# Fitting a minibinder to thymidylate kinase

A tryptophan sits on a helix of our target, flanked by charged side chains, and the binder's middle helix lies against it. The target is thymidylate kinase from an Acidobacteriota bacterium, and the binder is a three-helix protein of 66 residues.

Here is the target: MSGAHAFFITIEGIEGAGKSTQAGLLARAMRRAGGSCLETREPGGGAGRVGPALRDLLRDPTVWRELGLAEIYLYAAARAHHVESVIRPALDRGCHVVCDRFLDSTRAYQGAGRGRDPGLIEALHRLPPLDLRPHRTILLDLDPRDGLARAAARPGRPRGYDEEDVAFFRRVREGFLRIAEREPSRVCVVDASPPAREVHEAVVGAVRDLFPGIAPLDRVE

And here is the starting binder: MDSRRERRERRRRGLDKLIEYFERGTFDREQLRELRRQARFWFGDDDDEDSEAVDDLLREIEEALE

Co-folded model of the target and the binder:
């Protein structure tokens, strides 16, 4: 029954939503509240040489363009390894986990965005070790135009999107929001349009029922 | 477990592979959009020493889309 003392939290959202920043801030806030917390991310978060090798494979353009449906199996394999080698061992020892992207990213990007069969995604994730579910998922919700604009905010940075890109990211965002509608006790939608400090405060609020003593960090730098 | 140096080296090798793939290939518009999405997904959220190379790649893909 010690599993009730460790929580698995995931951060989800489109590019520009601030997932990496918010995952780090949340992990620090959880540590200050008196617990140990591991910060990790997907794809390729697993331990040893296997996680990094799977990440290298997934991002290699000569590979991912040839994968077809095999990409779903490869993402699932990387996730299974991450769960077995990092996430579950941390939870079993009472260490909380904050993970930047998990199953909901596959549902939203491969499923809603690219039109992969959601039945395949769900069937694979009913099998151990992929049947692990987060206790809470923070969805950092952001209008795709704002997310793409944030990515282009640096001077001279390309503005690299058009209406097809916006449409793709709208499908992804809608995919995330449908998950939140179906699982409202697990998924908390947080508006990611404000500055990082305000988003952090909302993220802390979204887990306070799990961590009654948690407080926002005094500084978000 | 990887060191910070090993992770940086892996990331740069991945970026170099993507740059080479784009430079050596011929792509239709949908393929170029997918390359841009992949570049952003894997490399676009970090603000590190490779950010200028990522920006250059994205600009070149955008020029090819025009």
């Amino acid at each position: 029954m010690s599993g009730a003392h460790a929580f698995f939290i995931t951060i989800e959202g489109i590019e520009g939503a601030g997932k990496s920043t918010q995952a780090g801030l949340l992990a620090r806030a959880m540590r200050r509240a008196g617990g140990s917390c591991l910060e990790t991310r997907e794809p390729g978060g697993g331990a040893g040489r296997v996680g990094p090798a799977l990440r290298d494979l997934l991002r290699d353009p000569t590979v991912w363009r040839e994968l077809g449906l095999a990409e779903i199996y490869l993402y699932a394999a990387a996730r299974a390894h991450h769960v077995e080698s990092v996430i579950r061992p941390a939870l079993d020892r009472g260490c909380h986990v904050v993970c930047d992207r998990f199953l909901d990213s596959t549902r939203a990007y491969q499923g809603a965005g690219r039109g992969r069969d959601p039945g395949l995604i769900e069937a694979l994730h009913r099998l151990p070790p992929l049947d692990l579910r987060p206790h809470r998922t923070i969805l950092l919700d952001l209008d795709p135009r704002d997310g793409l604009a944030r990515a282009a905010a640096r001077p001279g940075r390309p503005r690299g999107y058009d209406e097809e890109d916006v449409a793709f990211f709208r499908r992804v965002r809608e995919g995330f929001l449908r998950i939140a509608e179906r699982e409202p006790s697990r998924v908390c939608v947080v508006d990611a349009s404000p500055p990082a400090r305000e988003v952090h405060e909302a993220v802390v609020g979204a887990v306070r029922d799990l961590f009654p003593g948690i407080a926002p960090l005094d500084r978000v730098e | 477990m990887d060191s910070r140096r090993e992770r940086r080296e892996r990331r740069r090798r991945g970026l170099d592979k993507l740059i080479e793939y784009f430079e050596r290939g011929t792509f239709d518009r949908e393929q170029l959009r997918e390359l841009r999405r992949q570049a952003r997904f894997w490399f676009g959220d970090d603000d590190d020493e490779d950010s200028e190379a990522v920006d250059d790649l994205l600009r070149e893909i955008e020029e090819a889309l025009e």

That tryptophan is the target's W64. Every structure and verdict you meet here comes from computed predictions, with no affinity ever measured. Each variant carries one or more swaps in the binder, and we compare it with the reference, the best design so far.

## R7Y

We begin on the binder's first helix, where R7 has no lasting contact with the target. Tyrosine here is predicted to stabilize the complex, so we keep it. Y7 hydrogen-bonds to the target's R41 and rests against R55. A neutral ring probably suits these arginines better than another positive charge does.

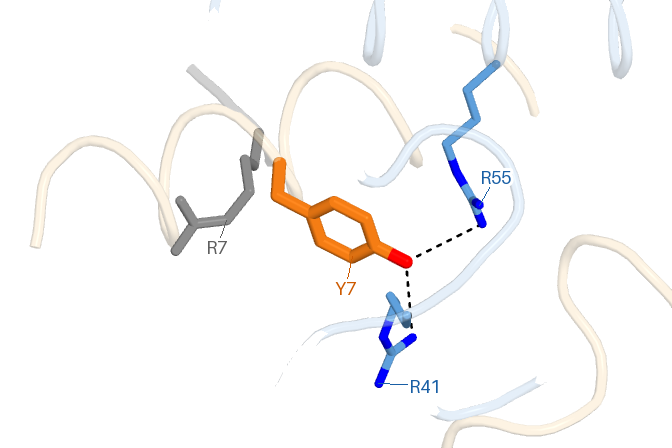
R7Y beside the target's R41 and R55, with the old side chain gray, the new one orange and target residues blue. The close-ups each come from a single predicted structure, whose polar contacts are dashed; a bond that most other predictions lack is treated as absent in the text.

## R4E

One turn back, the binder's R4 also lacks a steady partner. With glutamate, predicted affinity is higher, and this becomes the reference. E4 forms a salt bridge with the target's R41, so the charge reversal plausibly complements this basic patch.

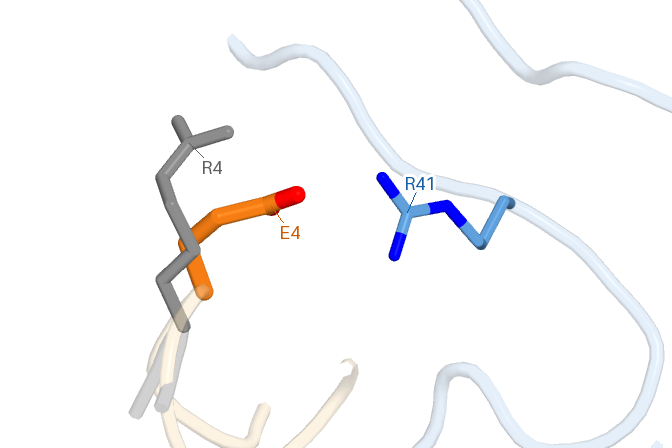
R4E with the target's R41.

## Y21F

Farther along, the binder's Y21 lies against the target's P61 and T62. Removing its hydroxyl leaves predicted affinity essentially unchanged, and tyrosine stays. F21 keeps both contacts and adds the target's R65, which suggests the ring matters more than the hydroxyl.

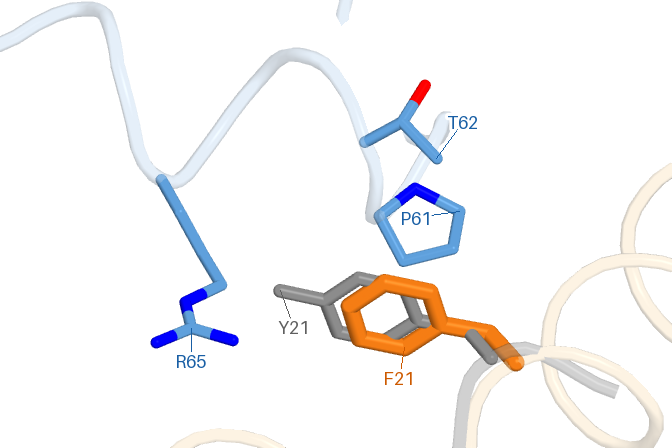
Y21F with the target's P61, T62 and R65.

## Y7R

Now we put arginine back at position 7, where the reference's tyrosine leans on the target's R41 and R55. The swap is predicted to weaken binding, so Y7 remains. Arginine again finds no stable partner, and the binder's M1 and D2 lose contacts too. The ring may help seat this whole end of the helix.

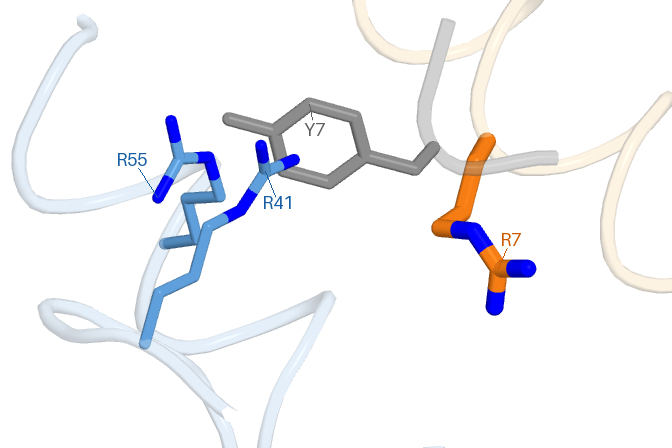
Y7R with the target's R41 and R55.

## F41Y

On the middle helix, the binder's F41 nestles among the target's P43, R101 and Y109. Tyrosine is computed to be about neutral, and we stay with phenylalanine. Y41 holds on to R101 and Y109 but loses P43, and its hydroxyl gains no hydrogen bond to the target.

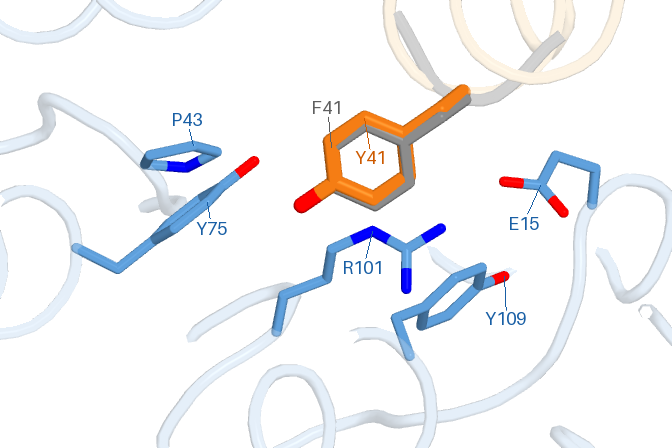
F41Y among the target's E15, P43, Y75, R101 and Y109.

## R40M

Next door, the binder's R40 touches the target's L148 and forms a salt bridge with D165. Methionine is computed to be favorable and joins the reference. M40 fits against the target's E15, L148 and A151. A flexible, nonpolar chain apparently suits this partly greasy spot well enough to outweigh the lost salt bridge.

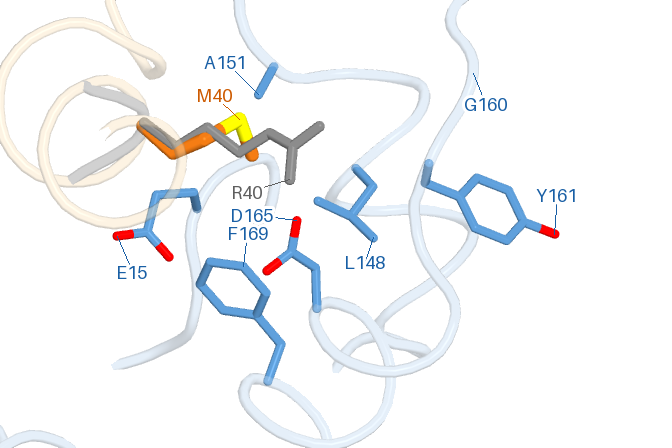
R40M with target residues including E15, L148, A151 and D165.

## G14N

Back on the first helix, the binder's G14 only grazes the target's R59. What happens with asparagine? Predicted affinity is far lower, and we keep glycine. N14 hydrogen-bonds to the target's D56 and presses on R59, but the backbone hydrogen bond from the binder's R10 to R59 disappears, as does K17's contact with the target's P61. There is probably too little room here for the side chain.

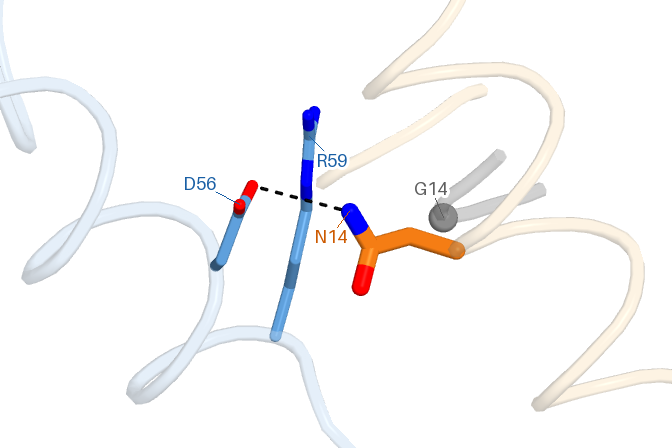
G14N with the target's D56 and R59.

## R36N and Q38R

The binder's R36 touches the target's Y161 and pairs with D165, while its Q38 lies on W64. Together, these swaps are predicted to strengthen binding, and both go forward. N36 hydrogen-bonds to D165. R38 stays on W64 and adds a salt bridge to the target's E71, despite the like charge of the target's R114 nearby. That bridge is an appealing explanation, but we cannot divide the credit between the swaps.

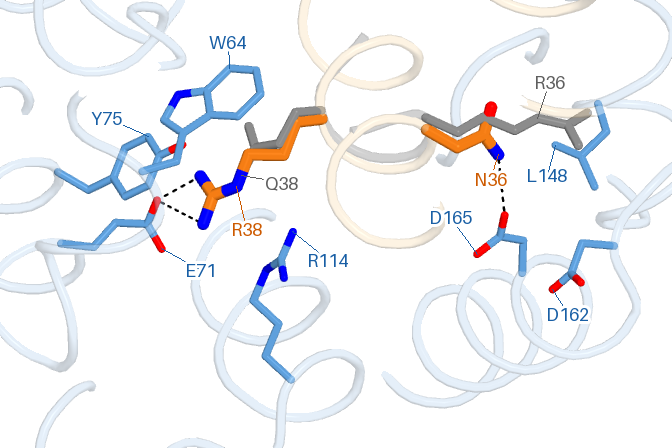
R36N and Q38R with target residues including W64, E71, R114 and D165.

## D55W

On the third helix, the binder's D55 makes salt bridges to the target's R154 and R159. Tryptophan makes little difference to predicted affinity, so the reference stands. W55 lies against R154 and P155 of this target loop, perhaps making up in packing what it gives up in charge pairing.

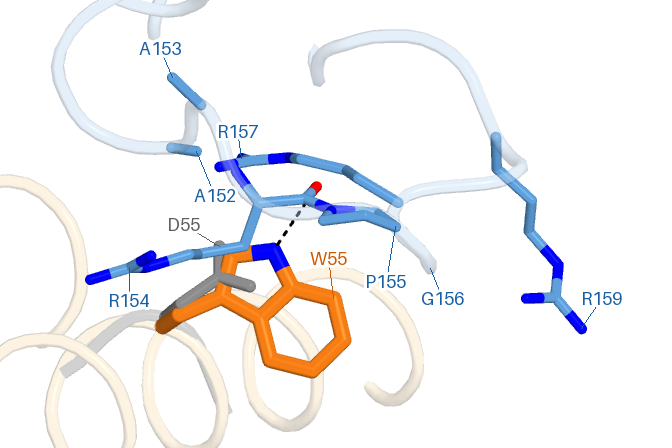
D55W beside the target loop that includes R154, P155 and R159.

## F43Y

The binder's F43 rests on the target's R59. Adding a hydroxyl is predicted to destabilize the complex severely, and phenylalanine stays. Yet Y43 hydrogen-bonds to the backbone of R59, reaches W64, and bonds to the target's R154 through its own backbone. Those gains don't explain the result. The binder's M1 does lose its contacts, so accommodating the hydroxyl may shift the binder.

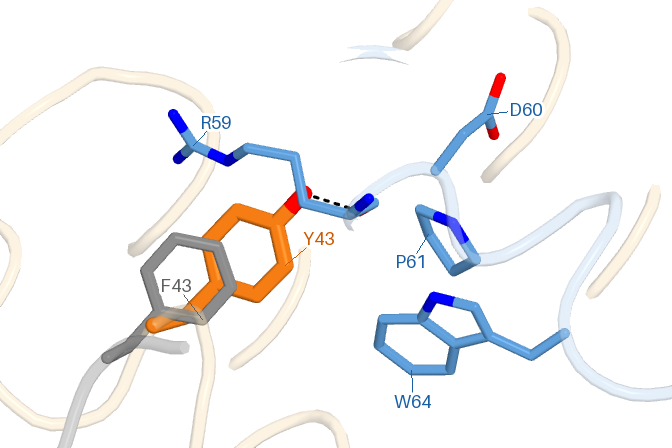
F43Y with the target's R59, D60, P61 and W64.

## Y7E and R38Q

In the reference, Y7 sits against the target's R41 and R55, and R38 touches the target's W64 and pairs with E71. The double swap is computed to be unfavorable, and neither is kept. E7 forms salt bridges with both arginines, while Q38 retains W64 but loses E71. The missing ring, the missing bridge or both could be responsible.

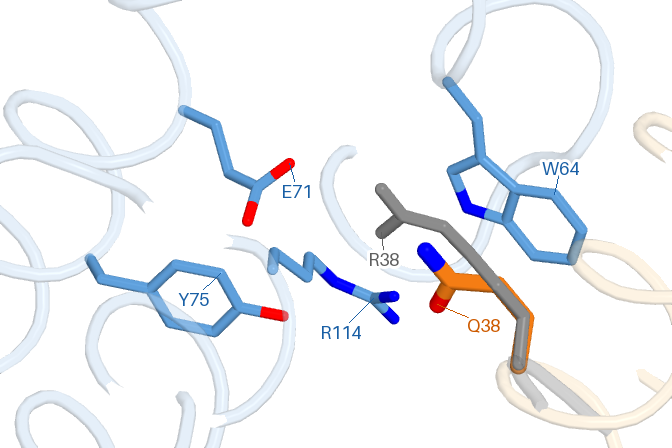
R38Q with the target's W64, E71, Y75 and R114.

## R33V

The binder's R33 stretches across the target's acidic D162, E164 and D165, with a salt bridge to D162. With valine, predicted affinity holds about level, and the reference is unchanged. V33 touches only E164, and the binder's R37 loses its bridge to D165. The contacts don't explain why these losses cost so little.

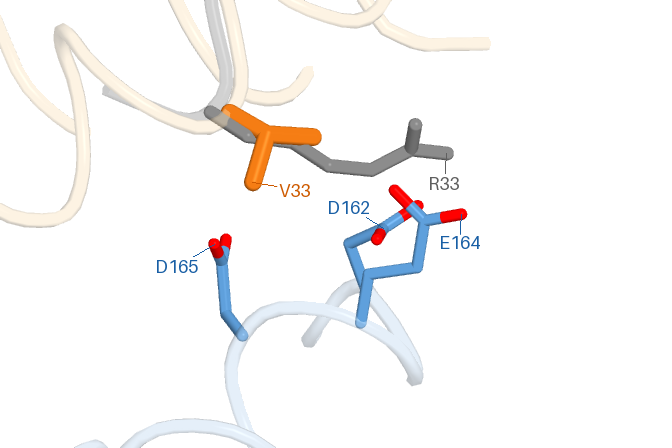
R33V with the target's D162, E164 and D165.

## E62W

Near the binder's end, E62 touches the target's G160. Tryptophan is predicted to neither strengthen nor weaken binding appreciably, so glutamate remains. W62 reaches the target's L148, A152, P158 and Y161, but the binder's V54, D55 and L58 each lose a contact with that region. The gains and losses may simply cancel.

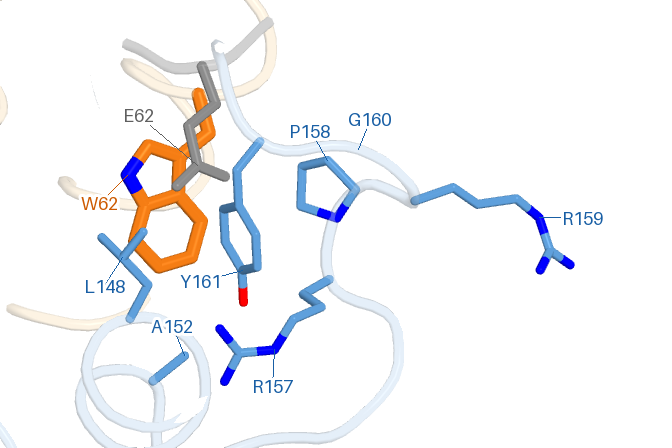
E62W with target residues including L148, A152, P158 and Y161.

## R10Q and E52R

The binder's R10 touches the target's P52, forms a salt bridge with D56 and bonds through its backbone to R59. The binder's E52 pairs with the target's R154. Predicted affinity is lower with both swapped, and we keep neither. Q10 retains the P52 and R59 contacts and hydrogen-bonds to the target's P52, R55 and D56, while R52 finds no lasting partner. Losing the salt bridges is a likely cause, though we cannot single out either swap.

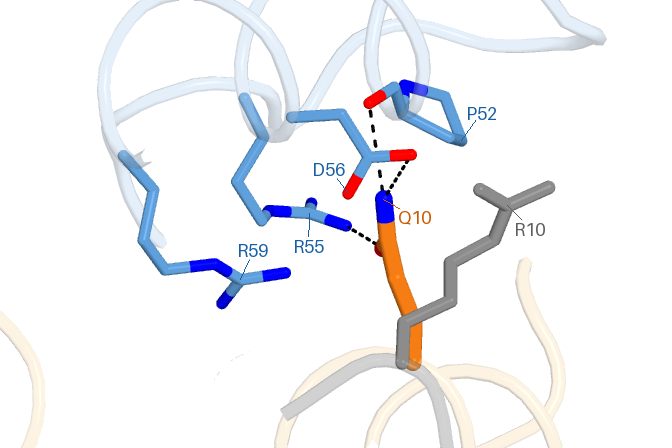
R10Q with the target's P52, R55, D56 and R59.

## Q31N

The binder's Q31 just brushes the target's R65. Shortening it to asparagine is computed to have little effect, and the reference stands. N31 touches R65 and hydrogen-bonds to it, but such a bond may be worth little when water can do the same job.

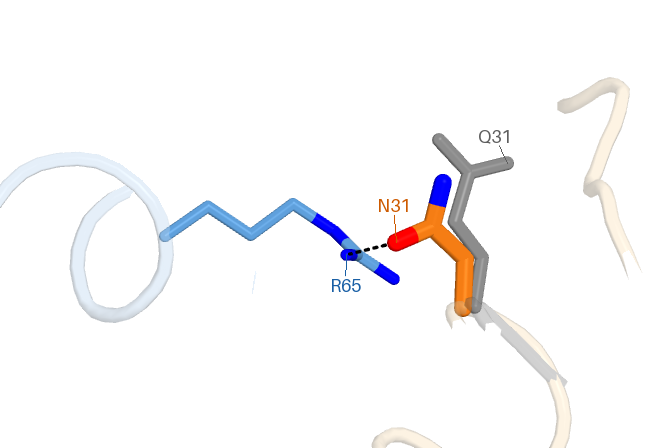
Q31N with the target's R65.

## W42Y and G44N

The binder's W42 sits among the target's P43, R55, L58 and R59, and its G44 makes a backbone hydrogen bond with the target's A152. This pair of swaps is predicted to weaken binding greatly, so both are dropped. Y42 gains a hydrogen bond to the target's Y75 but loses R55. N44 gives up the A152 bond and only skims the target's E15, A151 and R154. The smaller ring may fill the site poorly, or the loop may need glycine's flexibility; this variant cannot tell us which.

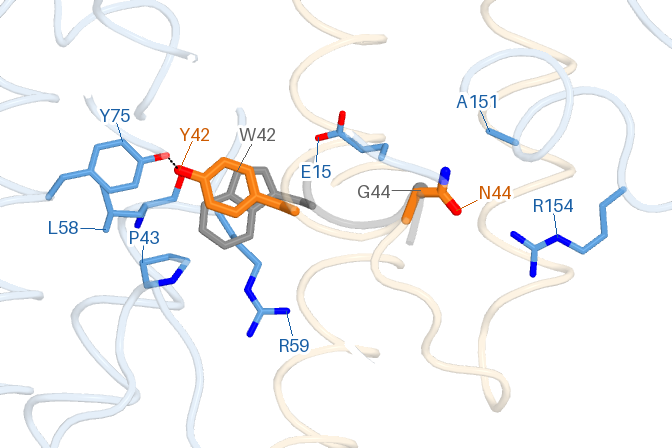
W42Y and G44N with target residues including P43, L58, R59, Y75 and A151.

## What this target wants

The best design carries R4E, R7Y, R36N, Q38R and R40M. Its predicted affinity is far higher than the starting binder's, and its interface is modelled with confidence.

Its sequence is: MDSEREYRERRRRGLDKLIEYFERGTFDREQLRELNRRAMFWFGDDDDEDSEAVDDLLREIEEALE

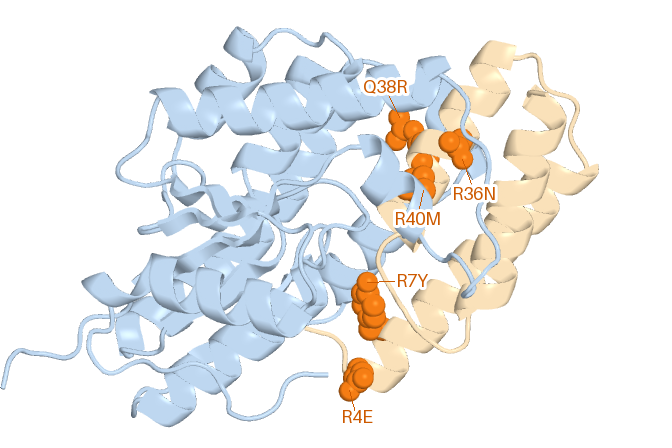
The final complex, with the target pale blue, the binder pale orange and side chains that differ from the start as orange spheres.

The predictions favor a middle helix with a nonpolar center: M40 against the target's L148 and A151, an aromatic ring at 41 beside R101 and Y109, and W42 and F43 against the target's R59. Around that center they favor, as a pair, N36 facing the target's D165 and R38 reaching W64 and E71.

On the first helix, they favor tyrosine at 7 and glutamate at 4 over arginines near the target's R41, although E4's salt bridge does not persist in the final model. Either tyrosine or phenylalanine serves at 21. Binder positions 31, 33, 55 and 62 accept the swaps tried, with no predicted gain.

The predictions argue against crowding the binder's G14 or adding a hydroxyl to its F43. They also favor keeping W42 with G44, and R10 with E52, though these were changed only in pairs. Above all, they favor preserving the existing fit: each of the most unfavorable variants gains a hydrogen bond while losing contacts elsewhere.